Designing a minibinder against a Thermoleophilia integrase

The target is a site-specific integrase from Thermoleophilia, possibly just one domain of it.

Target sequence: MRHTGEHRHGWRLRAMIVVLWRAGLRIHEALALAEHDLDPRCGSLLVRNGKGGKRRELGMDEWGWEQLRPWLTARPELPGGKLFCIIDGPTRGRPWSSAAVRRECRRLAAQAGVRRRFAPHQLRTRTRSS

Starting binder sequence: NRKEDIERLLRRGERRFERALERHRHRFESEEDREIARDLIIIFEMFKTYLRQNPGDPSVLPFAEELFSEKFIRRRVERWIRRNRRQ

The predicted pose of the binder on its target:
């Protein structure tokens, strides 16, 4: 059996995409989610420190929850805390940071040879910020 | 083949995403607006990364098609910008 950690990186990324894109959270809101903020039975996510610092519940459809399920199943095997966390190494279980997300995306884009940005010049994100 | 289908999907999705952002470029005047737009770009980069790294997963294409239809991308970008500008 192959090391489950290899699949966990993909499961985490897919879950992040769904939370951001399907549920509509901002990146910092998604990174602030604790495991207990998700209620798959009720179909809800509790957003902490939303706009204006307010808490609110958001819904997501069954399709969205199915996309999260592999990560939600794997997450309890790591030290408890935030939903999105580091999977490998000595910081395993520590919260995933906004800087880490950006760094991971840039590293993978570089590996794939992506060279062009499609956004207006004034909006482009620096690709080498650490 | 699946890698080829993934790249075709990415080109199509990228064009749709660029058009949605360009439709709203006049709204990116404040630093808050620009931060919102940068978040959208990062999310799309995550999507491209995920698709390219998982060509062997048969669920990848249906996943991408569900999330990045032209209608959905346009509406999501509009709602994201409006949601983060209110209050």

All structures and effects on binding described here are computed predictions, not measurements.

Introducing F63L is predicted to lower binding to the target. In the binder's third helix, F63 lies against target R14, I17, V18, W63 and Q67, whereas leucine reaches only W63 and Q67. This patch seems to need the broad face of an aromatic ring. The starting design remains the running best.

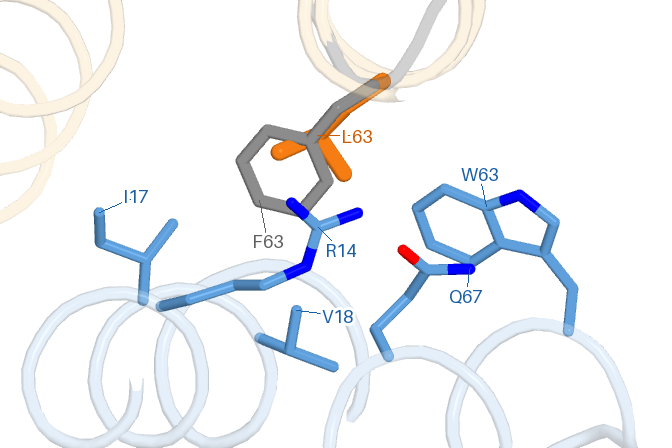
F63L beside target R14, I17, V18, W63 and Q67, with the old side chain gray, the new one orange and target residues blue. These views use one predicted model apiece and draw its polar contacts as dashes; a bond that most other predictions lack is treated as absent in the text.

Predicted affinity following D39F turns out far lower. From the binder's second helix, D39 forms salt bridges with target R26 and R102 and touches I27. The variant cannot be placed reliably on the target, so its contacts are unknown. A likely cause is that a bulky, uncharged ring cannot replace an acid between arginines. D39 stays.

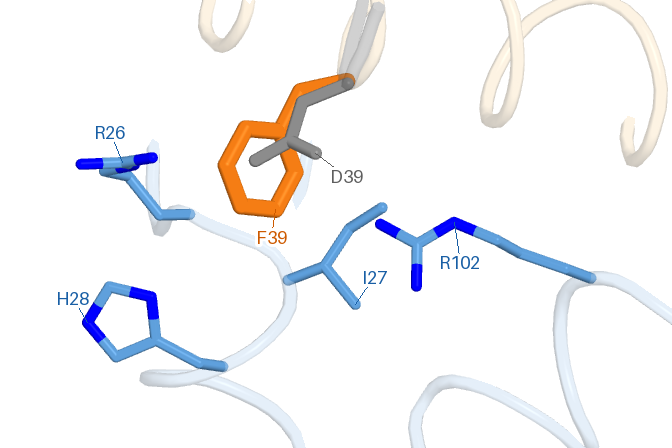
D39F, laid onto the earlier design's pose, near target R26, I27, H28 and R102.

In the model, E14D probably impairs binding. E14, in the binder's first helix, rests against target F118, while aspartate makes no lasting contact. Both are acidic, so the loss may come down to the one carbon that aspartate lacks. Farther away, binder R76 loses its hydrogen bond to the backbone of target R22. The edit is dropped.

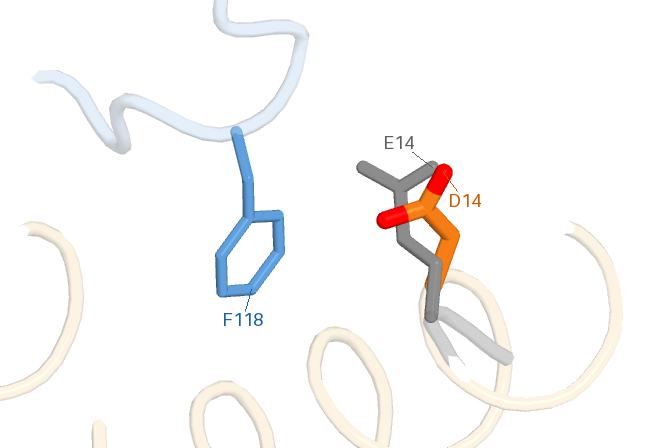
E14D next to target F118.

The binder bearing F68M is predicted to stick to the target better than the running best. Neither phenylalanine nor methionine at this third-helix position touches the target consistently, so the contacts do not explain the gain. An effect on how the binder's own helices fit together is possible. F68M is carried forward.

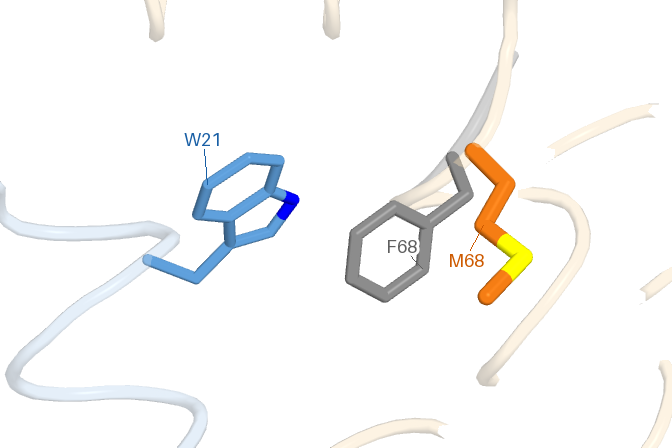
F68M, shown with target W21.

E66D is expected to weaken binding. E66, in the binder's third helix, forms a salt bridge with target R22 and lies against target W63. Aspartate keeps the bridge but gives up W63 for contact with target W21, including a hydrogen bond. Next door, binder L67 loses its backbone hydrogen bond to W21. Keeping the charge is apparently not enough, and reach may matter more. The running best is unchanged.

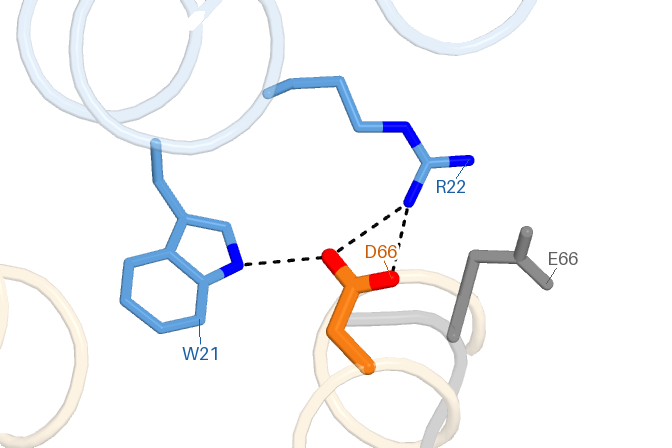
E66D near target W21 and R22, with the old binder laid onto the new pose.

Introducing L67N lowers the computed binding to the target. At the end of the binder's third helix, L67 nestles against target W21 and W63, and its backbone hydrogen-bonds to W21. Asparagine makes hydrogen bonds to target W21 and R22 but loses the packing on both tryptophans. Polar contacts seem a poor trade for a well-fitted hydrophobic side chain here, and L67 stays.

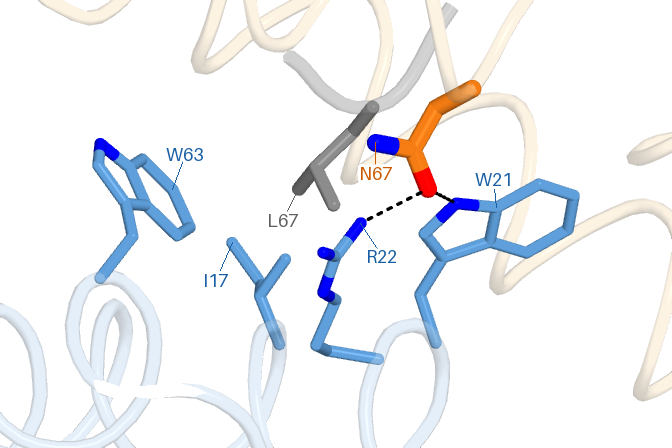
L67N among target I17, W21, R22 and W63.

Modelled affinity following E66R turns out higher. Reversing the charge gives up the salt bridge to target R22 and creates one to target D61, while the contact with target W63 survives. Together with E66D, this suggests that the position benefits from a long side chain that can lie along W63 and still find a charged partner. Elsewhere, binder L21 and L40 gain contacts with target P120 and W21, respectively, though binder D39 loses its bridge to target R26. E66R joins F68M in the running best.

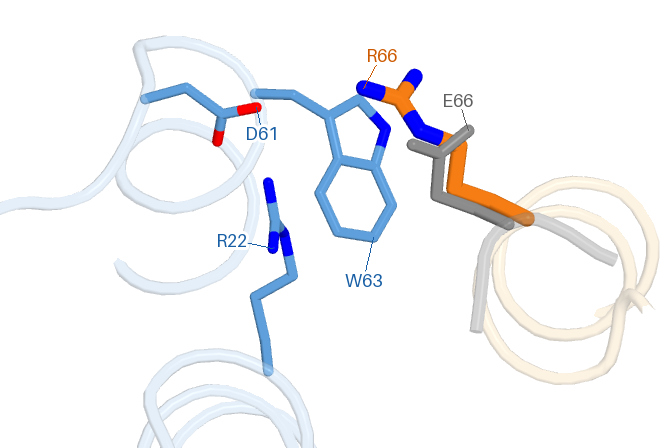
E66R with target R22, D61 and W63.

By prediction, M46A probably impairs binding. M46 extends from the binder's second helix into a hydrophobic patch formed by target L13, M16, L20 and C105. Alanine touches only I17 and C105. A lone methyl group presumably leaves too much of this space empty, and the edit is not kept.

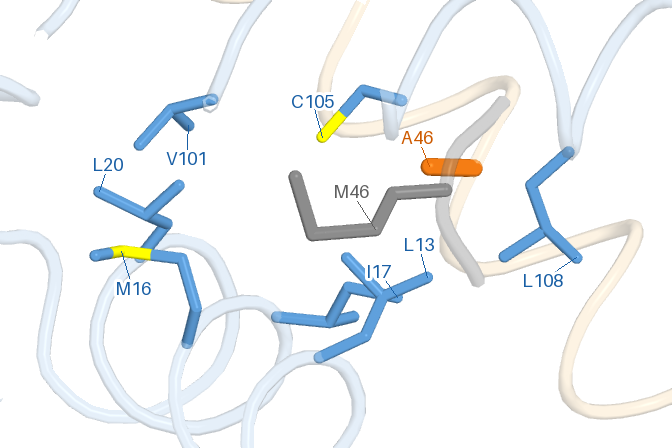
M46A facing target L13, M16, I17, L20 and C105.

The binder bearing D39Q sticks to the target worse than the running best in the model. Glutamine preserves the contact with target I27 but, being neutral, loses the salt bridge to target R102. Binder E35 pairs with R102 instead, apparently without making up the difference. As with D39F, the result points to a need for negative charge at this position, so D39 stays.

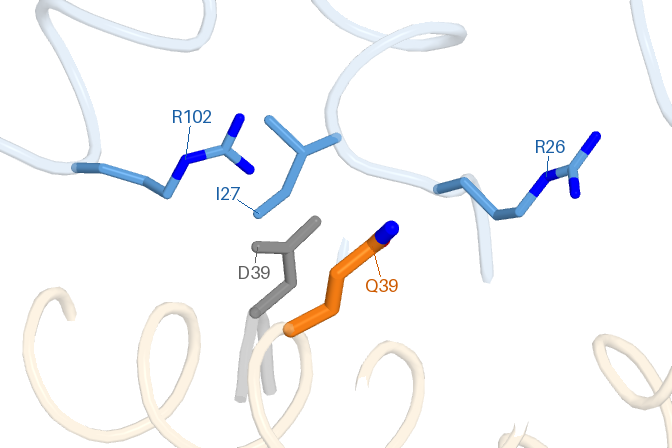
D39Q beside target R26, I27 and R102.

F63T is expected to weaken binding greatly. Threonine touches only target W63, abandoning R14, I17, V18 and Q67, and binder R76 loses a hydrogen bond to the backbone of target W21. From phenylalanine to leucine to threonine, the prediction worsens as the side chain covers less of the patch, which supports a need for a large hydrophobic surface. F63 is retained.

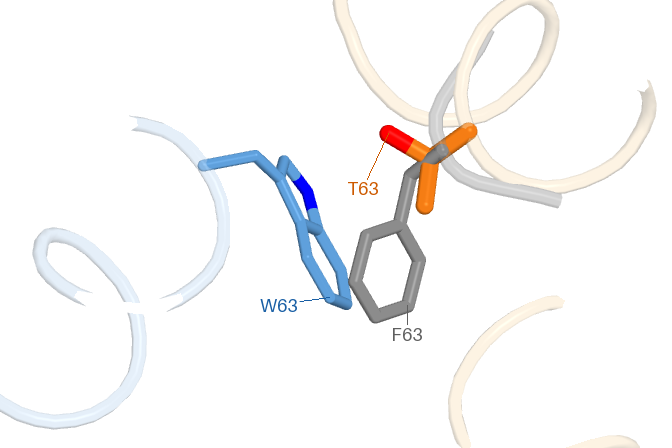
F63T against target W63, with the old binder laid onto the new pose.

Introducing R76I is predicted to lower binding to the target sharply. From the binder's fourth helix, R76 lies against target W21 and hydrogen-bonds to the backbone of target W21 and R22. Isoleucine still touches W21, but its side chain has no hydrogen-bond donor. Those target residues sit near the end of a helix, where exposed carbonyl oxygens suit an arginine, so the lost bonds are a plausible cause. The edit is set aside.

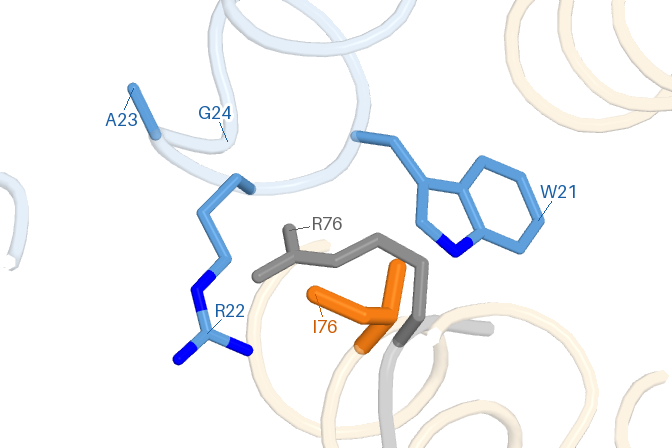
R76I alongside target W21, R22, A23 and G24.

Computed affinity following D39E turns out higher. In the running best, D39 touches target I27 and bridges only to target R102. Glutamate keeps these contacts, restores the bridge to target R26 while lying against it, and adds a hydrogen bond to the backbone of I27. Unlike phenylalanine and glutamine, it retains the negative charge, and it seems to carry that charge to a better spot than aspartate can. D39E is carried forward with F68M and E66R.

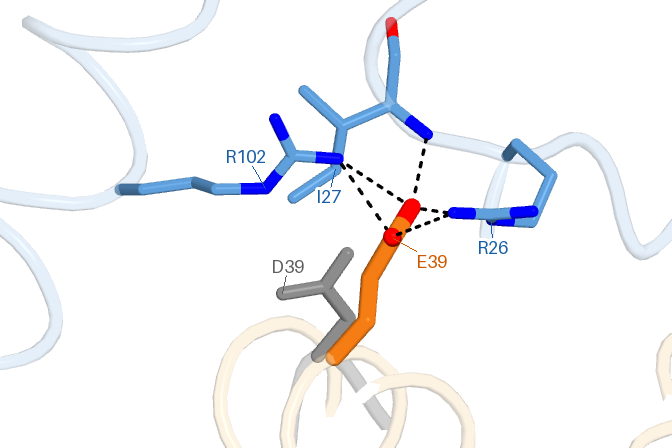
D39E with target R26, I27 and R102.

In the model, M46I probably makes little difference to binding. Methionine now contacts target M16, L20, V101 and C105, whereas isoleucine contacts only C105. The contacts alone do not explain why this costs so little. Given the alanine result, hydrophobic bulk may matter more here than touching any particular residue. The running best keeps M46.

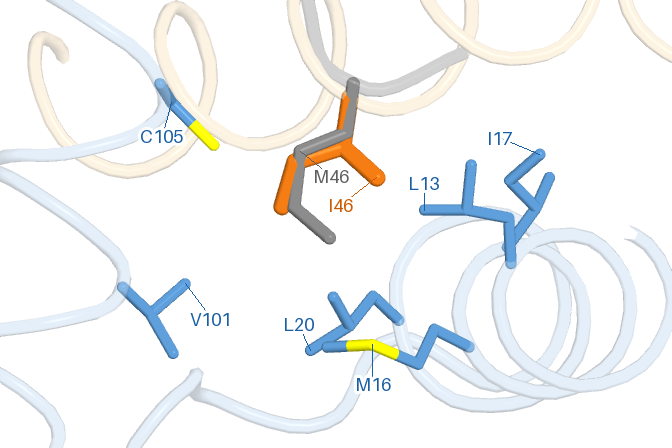
M46I near target M16, L20, V101 and C105.

The binder bearing L67F is predicted to stick to the target worse than the running best. Phenylalanine touches the same target residues as leucine, W21, R22 and W63, and keeps the backbone hydrogen bond to W21. However, binder R76 loses its own bond to the W21 backbone, perhaps because the larger ring crowds the site. Alongside L67N, this suggests that both size and hydrophobicity matter. L67 stays.

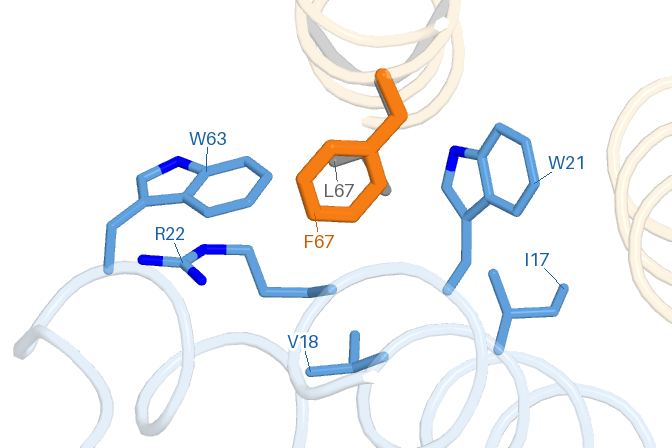
L67F among target I17, V18, W21, R22 and W63.

I42V is expected to leave binding about as it is. I42, in the binder's second helix, touches target C105, and valine does the same. The extra carbon of isoleucine appears to contribute little, and the edit is not adopted.

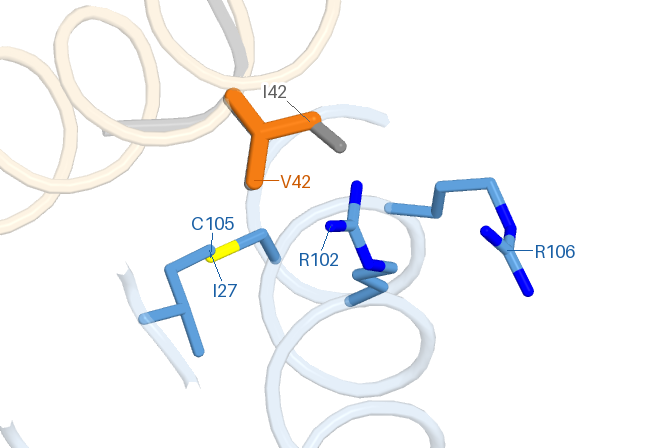
I42V near target I27, R102, C105 and R106.

Introducing I42E is predicted to raise binding to the target. Glutamate leaves target C105 to lie against target R102 and form a salt bridge with it. Since trimming to valine changed little, the hydrophobic contact was probably worth less than this charge pairing. Contacts around target Q122 also rearrange, with binder L21 and E22 engaging it as R25, R34 and R38 let go. I42E enters the running best.

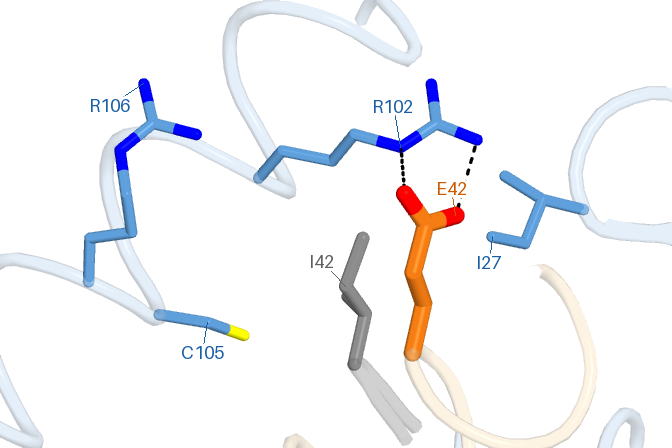
I42E with target I27, R102, C105 and R106.

Predicted affinity following V60A turns out essentially unchanged. V60, in the binder's third helix, only grazes target R14, and alanine makes no consistent contact. Binder D57 gains a salt bridge to R14, with no evident net benefit. Position 60 seems peripheral, and V60 stays.

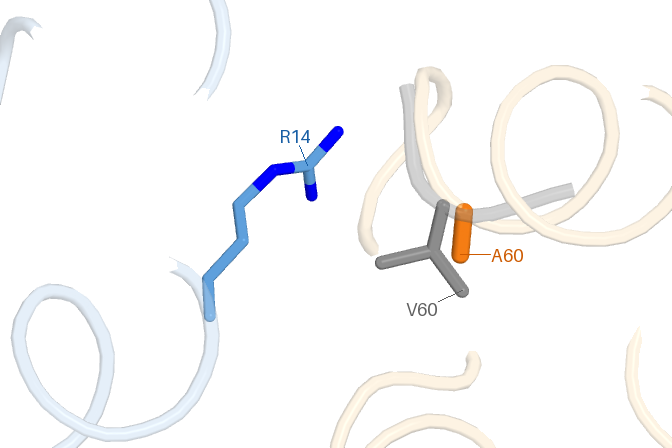
V60A near target R14.

The best design overall combines D39E+I42E+E66R+F68M. It is predicted to bind far better than the starting design, and its interface is modelled with confidence.

Final binder sequence: NRKEDIERLLRRGERRFERALERHRHRFESEEDREIARELIEIFEMFKTYLRQNPGDPSVLPFAERLMSEKFIRRRVERWIRRNRRQ

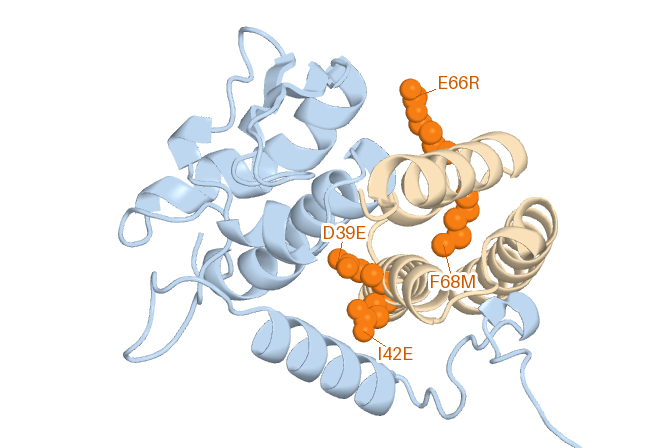
The whole final complex, with the target pale blue, the binder pale orange and side chains that differ from the start as orange spheres.

For this target, the predictions favor a well-fitted hydrophobic center. Binder position 63 does best with a large aromatic ring covering target R14, I17, V18, W63 and Q67, and smaller side chains should be avoided. Position 67 suits leucine against target W21 and W63, rather than polar asparagine or larger phenylalanine. Position 46, near target C105, takes methionine or isoleucine but not alanine. Binder F17, L40, I43, F44, F47 and F72 also surround target W21 in the final model, though none was edited.

Around that center, the predictions favor long, charged side chains. Glutamates at binder positions 39 and 42 pair with target R26 and R102, respectively, in the final model, and removing the charge at 39 is unfavorable. Arginine at 66 reaches target D61, and arginine at 76 hydrogen-bonds to the backbone of target W21 and R22, which a hydrophobic side chain cannot do. Shortening glutamate to aspartate is disfavored both at 66 and at 14, where it rests on target F118. Position 60 tolerates a smaller residue, and methionine is preferred to phenylalanine at 68 for reasons the contacts do not reveal.